User: The target is super-infection exclusion protein B from Gammaproteobacteria, and the binder is a 67-residue minibinder.

Target sequence: MGITALTSGTLLAIESISYMWNRVTDSIYSRKFKNSSLERLNKLDPSEKSVLREFYLQGQNSLKLPMDHPVVAGLINVGILQLIGQHGRRSVAGMLFSMKISDFVRENLTYDLLDLPNGEPSHQEIEFLKSNRPPFMNSIFREESLFNGW

Starting design: SEEAKEILKKAVRRRNFFRELFLGLPPGYDPENPDELSPEQILDVIQTALNPAERKALRAAVEAAAQ

Backbone model:
Amino acid sequence: MGITALTSGTLLAIESISYMWNRVTDSIYSRKFKNSSLERLNKLDPSEKSVLREFYLQGQNSLKLPMDHPVVAGLINVGILQLIGQHGRRSVAGMLFSMKISDFVRENLTYDLLDLPNGEPSHQEIEFLKSNRPPFMNSIFREESLFNGW
Amino acid sequence: SEEAKEILKKAVRRRNFFRELFLGLPPGYDPENPDELSPEQILDVIQTALNPAERKALRAAVEAAAQ
Repeated sequence: MGITALTSGTLLAIESISYMWNRVTDSIYSRKFKNSSLERLNKLDPSEKSVLREFYLQGQNSLKLPMDHPVVAGLINVGILQLIGQHGRRSVAGMLFSMKISDFVRENLTYDLLDLPNGEPSHQEIEFLKSNRPPFMNSIFREESLFNGW
Repeated sequence: SEEAKEILKKAVRRRNFFRELFLGLPPGYDPENPDELSPEQILDVIQTALNPAERKALRAAVEAAAQ
């Protein structure tokens, strides 16, 4: 591995990310709505946490989630989740829409708020995470596996 | 710059670990080659594998290296 080439490429990539990150945070329009959403983060219930954890467990900035599921709809209503598309996709879990965690929420969303491990997860923490995923997520992944078999 | 690279390597390893364990997917991004990641991939890692304290540390390391 070339250390010199790594350093140059890494710096360019990191500077690009800083630029994109700053653009996202500068587009904040509704400060009052943002403050209300941030206060809500301290009152998340286990079902809400399980939905938000999926973004971290799957390593994805956006997920297709059932908009008419009460937990998901509630998170949209308080501004924690945002839709990123206008078109839904029919699935066994309902109509799935692409969603992301709001950028201002993500800036304040700690692992402790979501019951995610801050370091290397212990065995007990791993079993907790495995046992506490949203039930509809298994149905979505089973369906996606059939499509990816193409 | 070495600080930023180490933060990214740790984040990529964490992301790969969770994806393999919970999704059964093959290994994700290569943590030993962070310069092979696209800007979109790095943003993906930052937003899904770093907490706010780690994001702040990464931003500070990038700003120090950019001087």

Which site are we looking at?

Reply: A surface of helices and loops that includes target residues F55 to N61, R106 to Y111 and parts of the stretch from P117 to W150. All structures and outcomes here are computed predictions, not measurements.

User: Is the binder mutant F17V/L21W affinity-enhancing, affinity-reducing or neutral?

Reply: Neutral, as predicted. It shrinks one hydrophobic side chain in helix 1 and enlarges another. Neither mutant nor start docks reliably, so contacts explain nothing here. The start remains the working design, our basis for comparison.

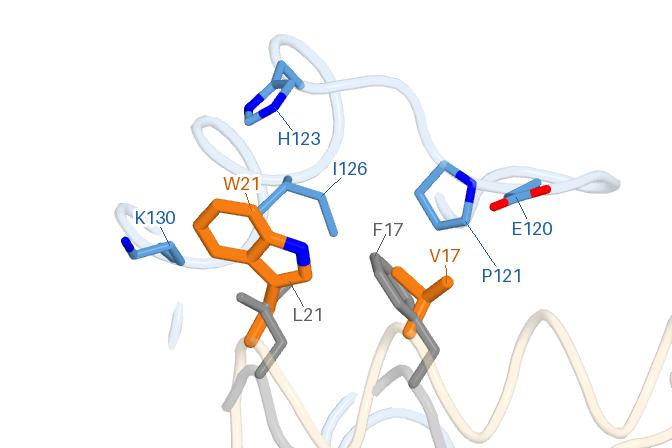
F17V/L21W near target P121, I126 and K130, with old side chains gray, new ones orange and target residues blue. Dashes in these pictures mark polar contacts in a single prediction; the text follows the consensus of the predictions, so the two can differ.

User: What would you expect R14H/F18I to do to binding strength?

Reply: Probably weaken it, according to the prediction. Helix 1 gives up a long cation and a phenyl ring, but with no dependable placement before or after, the cause is unclear.

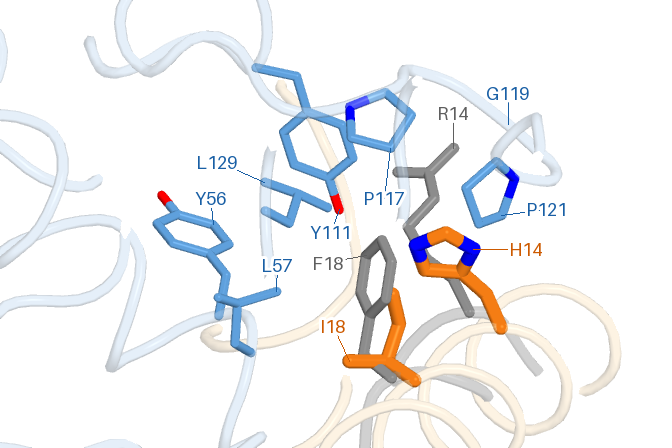
R14H/F18I near target L57, Y111 and P121.

User: With L23F, is binding tightened or loosened?

Reply: Seemingly neither, as modelled. The new ring, on a binder loop, settles against target Q58, R133 and F141, where leucine had no reliable placement. That brings no clear advantage, so leucine stays.

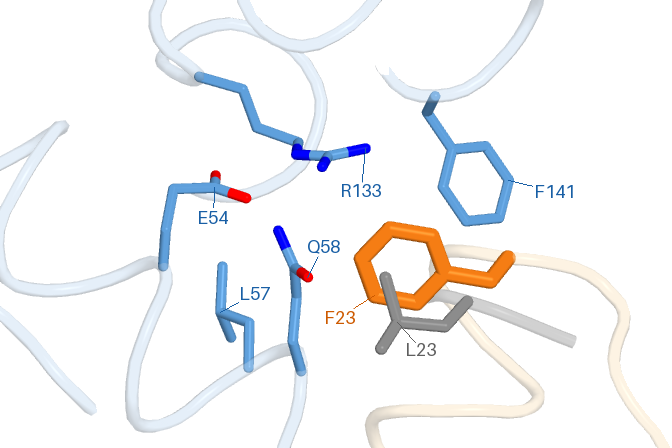
L23F with target Q58, R133 and F141.

User: How would you classify Q47E?

Reply: Neutral for predicted affinity. It adds a negative charge to helix 2 with little change in size, and the docking remains uncertain.

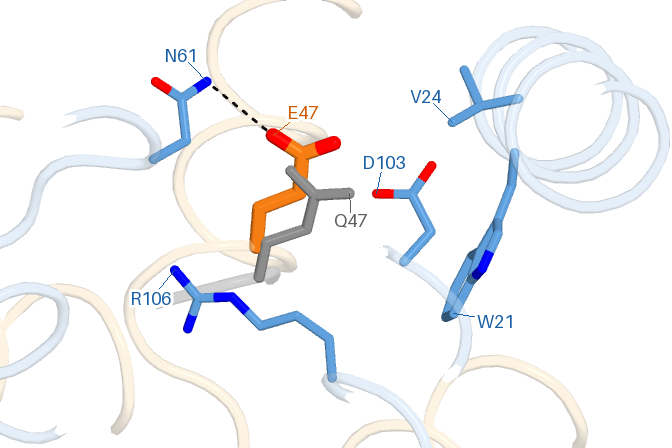
Q47E near target N61, D103 and R106.

User: What should F18Y do to binding, if anything?

Reply: It is expected to strengthen it. The previously unsettled binder takes a defined position, with its Y18 against target L57, P121 and L129. The ring plausibly suits this hydrophobic patch, though the added hydroxyl has no evident hydrogen-bond partner to explain the gain. F18Y enters the working design.

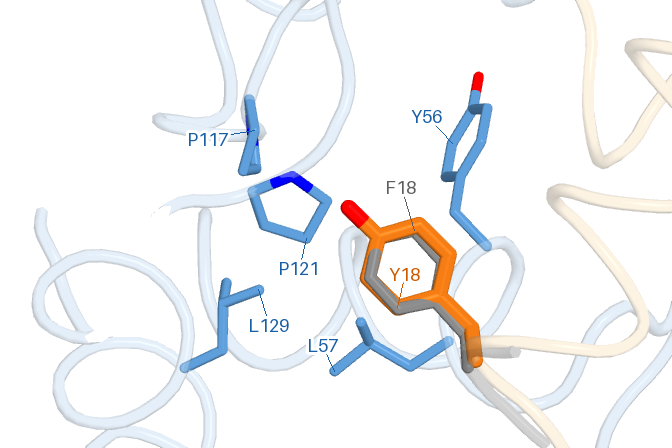
F18Y with target L57, P121 and L129.

User: Does R14F/T48R tighten or loosen binding?

Reply: Loosens it greatly, by the look of the prediction. Binder R14 hydrogen-bonds to and lies against target Y111, while binder T48 fits against target G59, Q60 and N61. The mutant no longer docks reliably. Losing the donor, crowding that target loop, or both could be responsible.

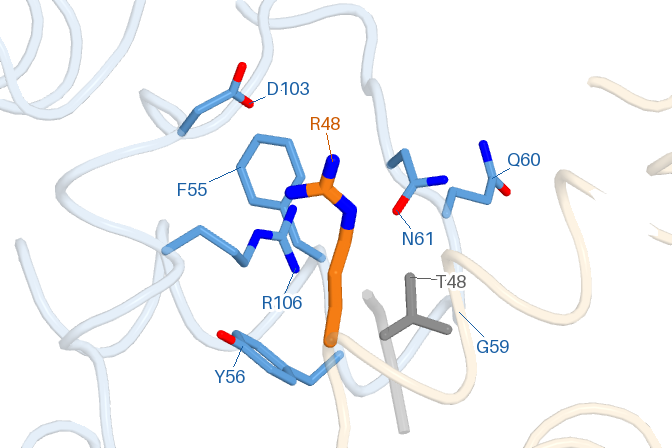
T48R near target G59, Q60, N61 and R106.

User: Which class does G24P fall into?

Reply: Affinity-enhancing, as computed. The loop glycine has no lasting contact, whereas proline meets target F141 and may also stiffen the loop. Binder R19 replaces binder R15 in hydrogen-bonding to the target G59 backbone, and the binder T48 backbone bonds to target R106, although binder R55 comes near that like charge. G24P is carried forward.

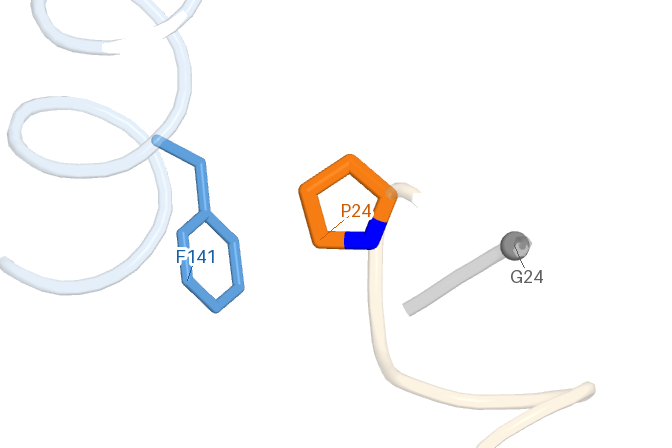
G24P with target F141.

User: What do you expect from F22D?

Reply: Much weaker predicted binding. Binder F22, in helix 1, rests on target L57, L129, K130 and R133, and its backbone bonds to R133. Aspartate holds none of these, and the binder shifts. This surface apparently wants a large nonpolar group, even with positive residues nearby.

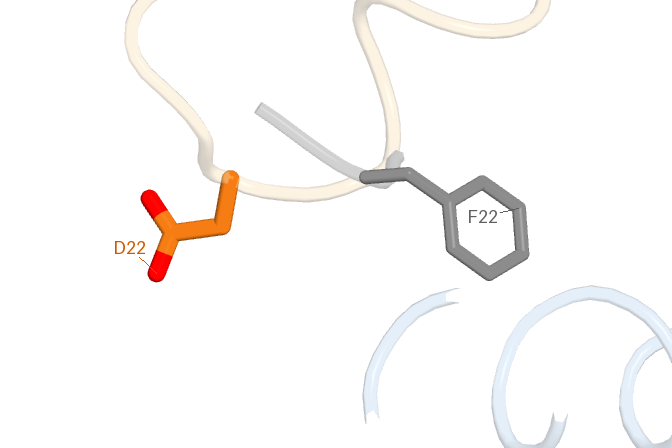
F22D, with no target residue close enough to be drawn.

User: Is binding tighter or looser with R15H?

Reply: Far looser, as modelled. Binder R15, in helix 1, lies against target G59, and with histidine the binder has no dependable placement. That modest contact hardly explains so large a loss.

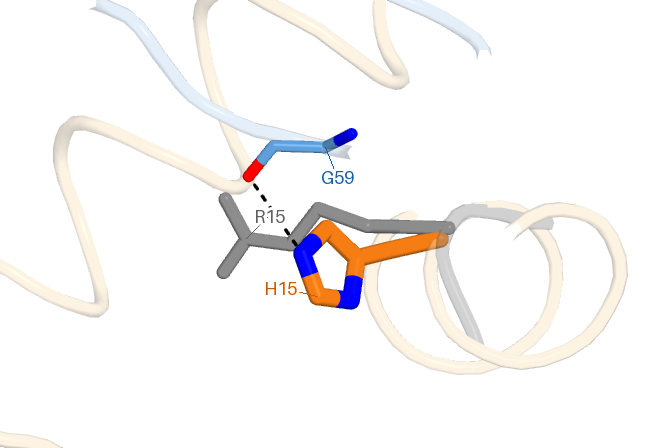
R15H with target G59.

User: And how does R15D classify?

Reply: Strongly affinity-reducing in the prediction. The arrangement with arginine against target G59 again gives way to uncertain docking. Both replacements are shorter and lack arginine's steady positive charge, so reach, charge or both may matter. R15 stays.

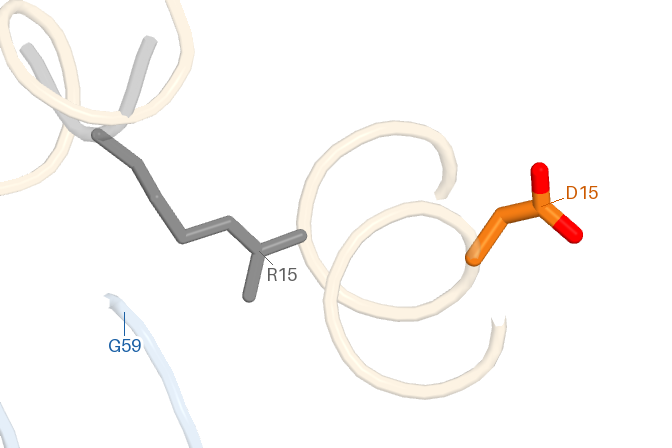
R15D with target G59.

User: What would T48N do to binding strength?

Reply: Probably nothing, going by the prediction. Asparagine keeps threonine's contact with target N61 and its backbone bond to target R106, but leaves target Q60. Elsewhere, binder R19 gains a backbone bond to target L57 while binder Q47 loses its bond to R106. These changes may offset each other, and T48 stays.

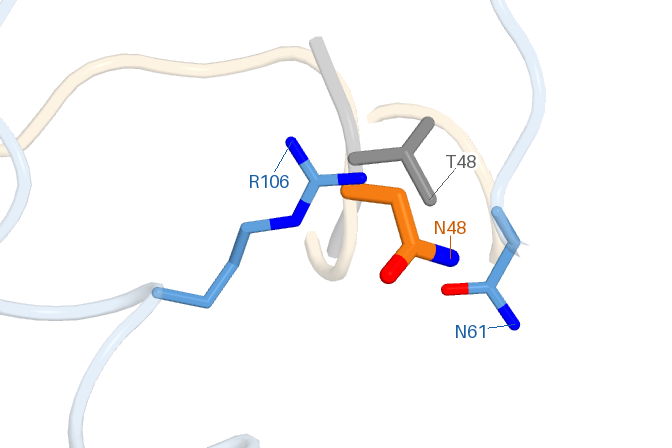
T48N with target N61 and R106.

User: With A49Y, is binding tightened or loosened?

Reply: Loosened considerably, as computed. The loop alanine only grazes target Y111. Tyrosine reaches target Y56 and G59 and hydrogen-bonds to the Y56 backbone, but the binder moves and its T48 loses target Q60, N61 and R106. The extra bulk seems to cost more than it brings.

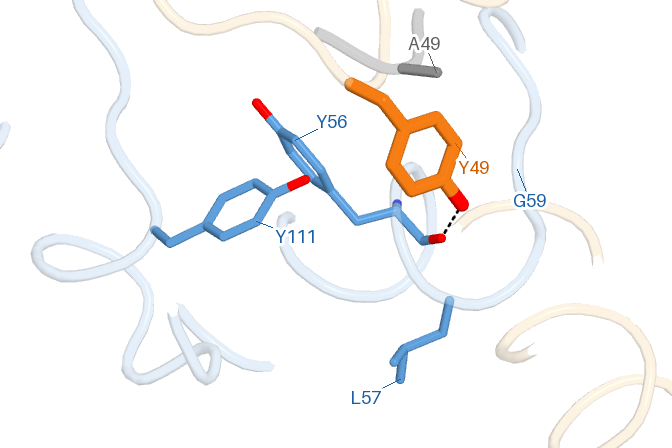
A49Y with target Y56, G59 and Y111.

User: Is L21F enhancing, reducing or neutral?

Reply: Affinity-reducing, by prediction. Either side chain lies against target I126, and binder F17 now touches it too. The contacts do not account for the decline, and L21 is retained.

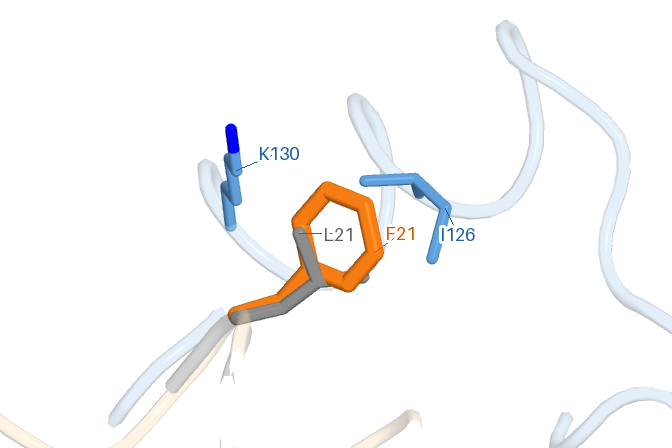
L21F near target I126 and K130.

User: What effect would you expect of L50M?

Reply: Stronger binding, as modelled. The loop leucine has no persistent contact, while the methionine backbone hydrogen-bonds to target Y111. The binder resettles: its R15 takes back the target G59 backbone from R19, its R19 meets target Q58 and its F17 meets target I126, while its T48 leaves target N61 and R106. The side chain's benefit may therefore be indirect. L50M joins the working design.

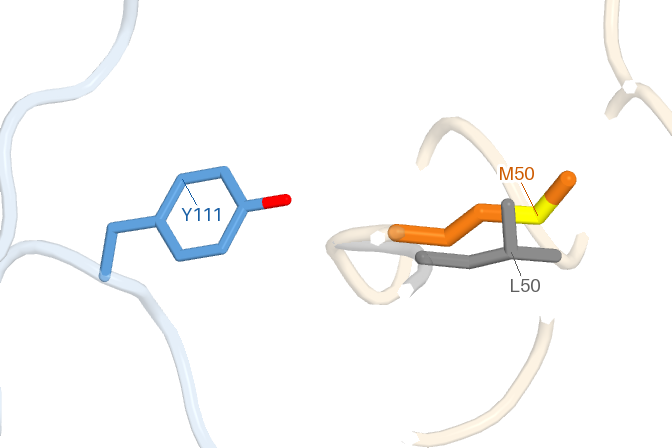
L50M with target Y111.

User: Does Q47Y tighten or loosen binding?

Reply: It is predicted to loosen it sharply. Glutamine sits against target N61 and R106, with a backbone bond to R106, whereas tyrosine merely brushes target E107. The binder shifts, its D44 losing target N61 and its T48 losing target F55 and G59. The ring is probably too bulky here.

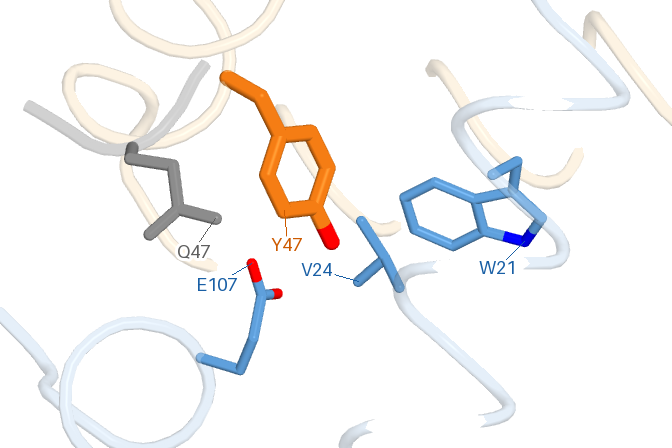
Q47Y near target W21, V24 and E107.

User: How would you class T48Q/M50Y?

Reply: As markedly reducing computed affinity. Binder T48 nestles against target F55, G59 and Q60, and the binder M50 backbone bonds to target Y111. With both enlarged, no reliable docking emerges. Crowding is plausible, but neither mutation can be singled out.

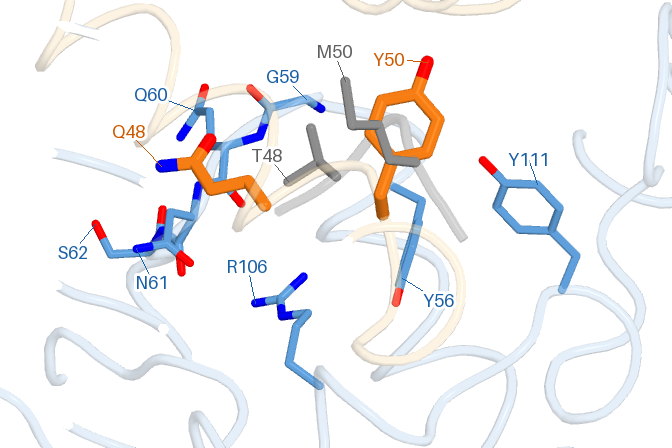
T48Q/M50Y near target G59, Q60 and Y111.

User: What is R14S/Y18W likely to do?

Reply: Weaken binding substantially, the prediction suggests. Serine loses arginine's hydrogen bonds to target Y111 and the target N118 backbone. Tryptophan keeps target L57 and P121 and adds P117 and L129, but the binder shifts and its F17 leaves target I126. Every mutant replacing R14 fares worse, which hints at its value, though none changes it alone.

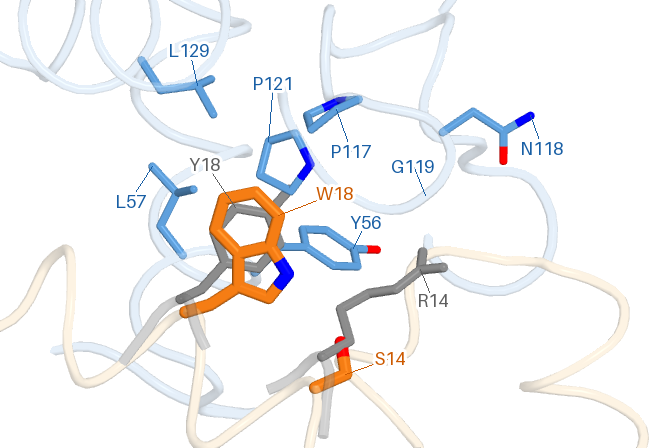
R14S/Y18W near target L57, Y111, N118 and P121.

User: Is binding tightened or loosened by L25V/Q47A?

Reply: Tightened, by the look of the model. Valine in the binder loop meets target W150, where leucine has no stable contact. Alanine still touches target N61 and R106, though without glutamine's backbone bond. The new hydrophobic contact, the smaller helix residue or both may help, and both mutations are kept.

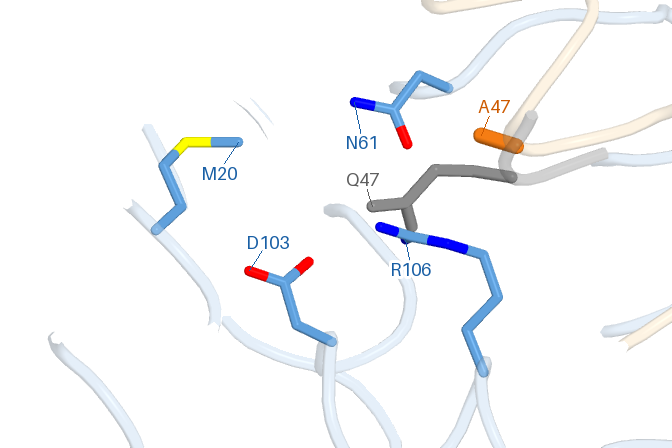
Q47A with target N61, D103 and R106.

User: How does R19K classify?

Reply: Affinity-reducing, as predicted. Binder R19, in helix 1, lies along target Q58 and G59 and hydrogen-bonds to the Q58 backbone. Lysine only skims target L57 to G59, while binder D44 loses target Q60 and binder V62 loses target I14. Charge alone seems no substitute for arginine's broad hydrogen-bonding group, so R19 stays.

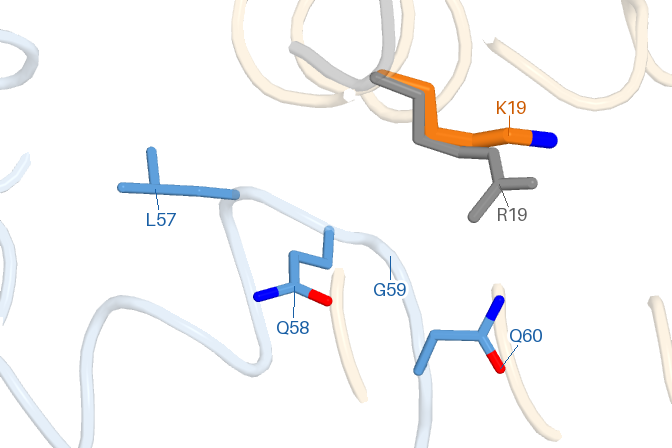
R19K with target L57, Q58 and G59.

User: Which design is best overall?

Reply: The one carrying F18Y/G24P/L25V/Q47A/L50M. It is predicted to be far better than the start, with a confidently modelled interface.

Final design: SEEAKEILKKAVRRRNFYRELFLPVPPGYDPENPDELSPEQILDVIATAMNPAERKALRAAVEAAAQ

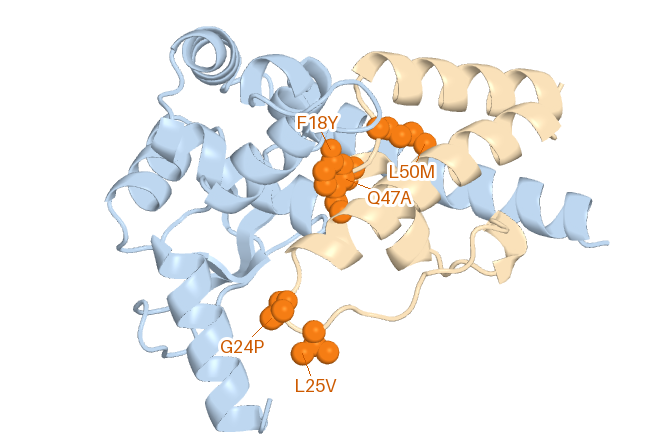
The whole final complex, with the target pale blue, the binder pale orange and side chains that differ from the start as orange spheres.

User: What does this target want from a binder?

Reply: The predictions favor a hydrophobic face on binder helix 1, with Y18 on target L57 and P121, F22 among target L57, L129, K130 and R133, and F17 and L21 on target I126. Beside it they favor arginines: binder R15 and R19 bond to the target backbone at G59 and Q58, and binder R14 bonds to target Y111.

In the following loop, they favor compact nonpolar residues, P24 and V25, facing the target's F141 and W150 rings. In helix 2, small side chains at 47 and 48 suit the surface around target G59 to N61 and R106, though V25 and A47 are supported only as a pair. Methionine is preferred to leucine at binder position 50, whose backbone meets target Y111.

On the binder, the predictions argue against aspartate at 22, replacing those arginines, and aromatic rings at 47 or 49, as well as phenylalanine at 21. A larger side chain can add contacts of its own and still lower predicted affinity when its neighbours lose theirs.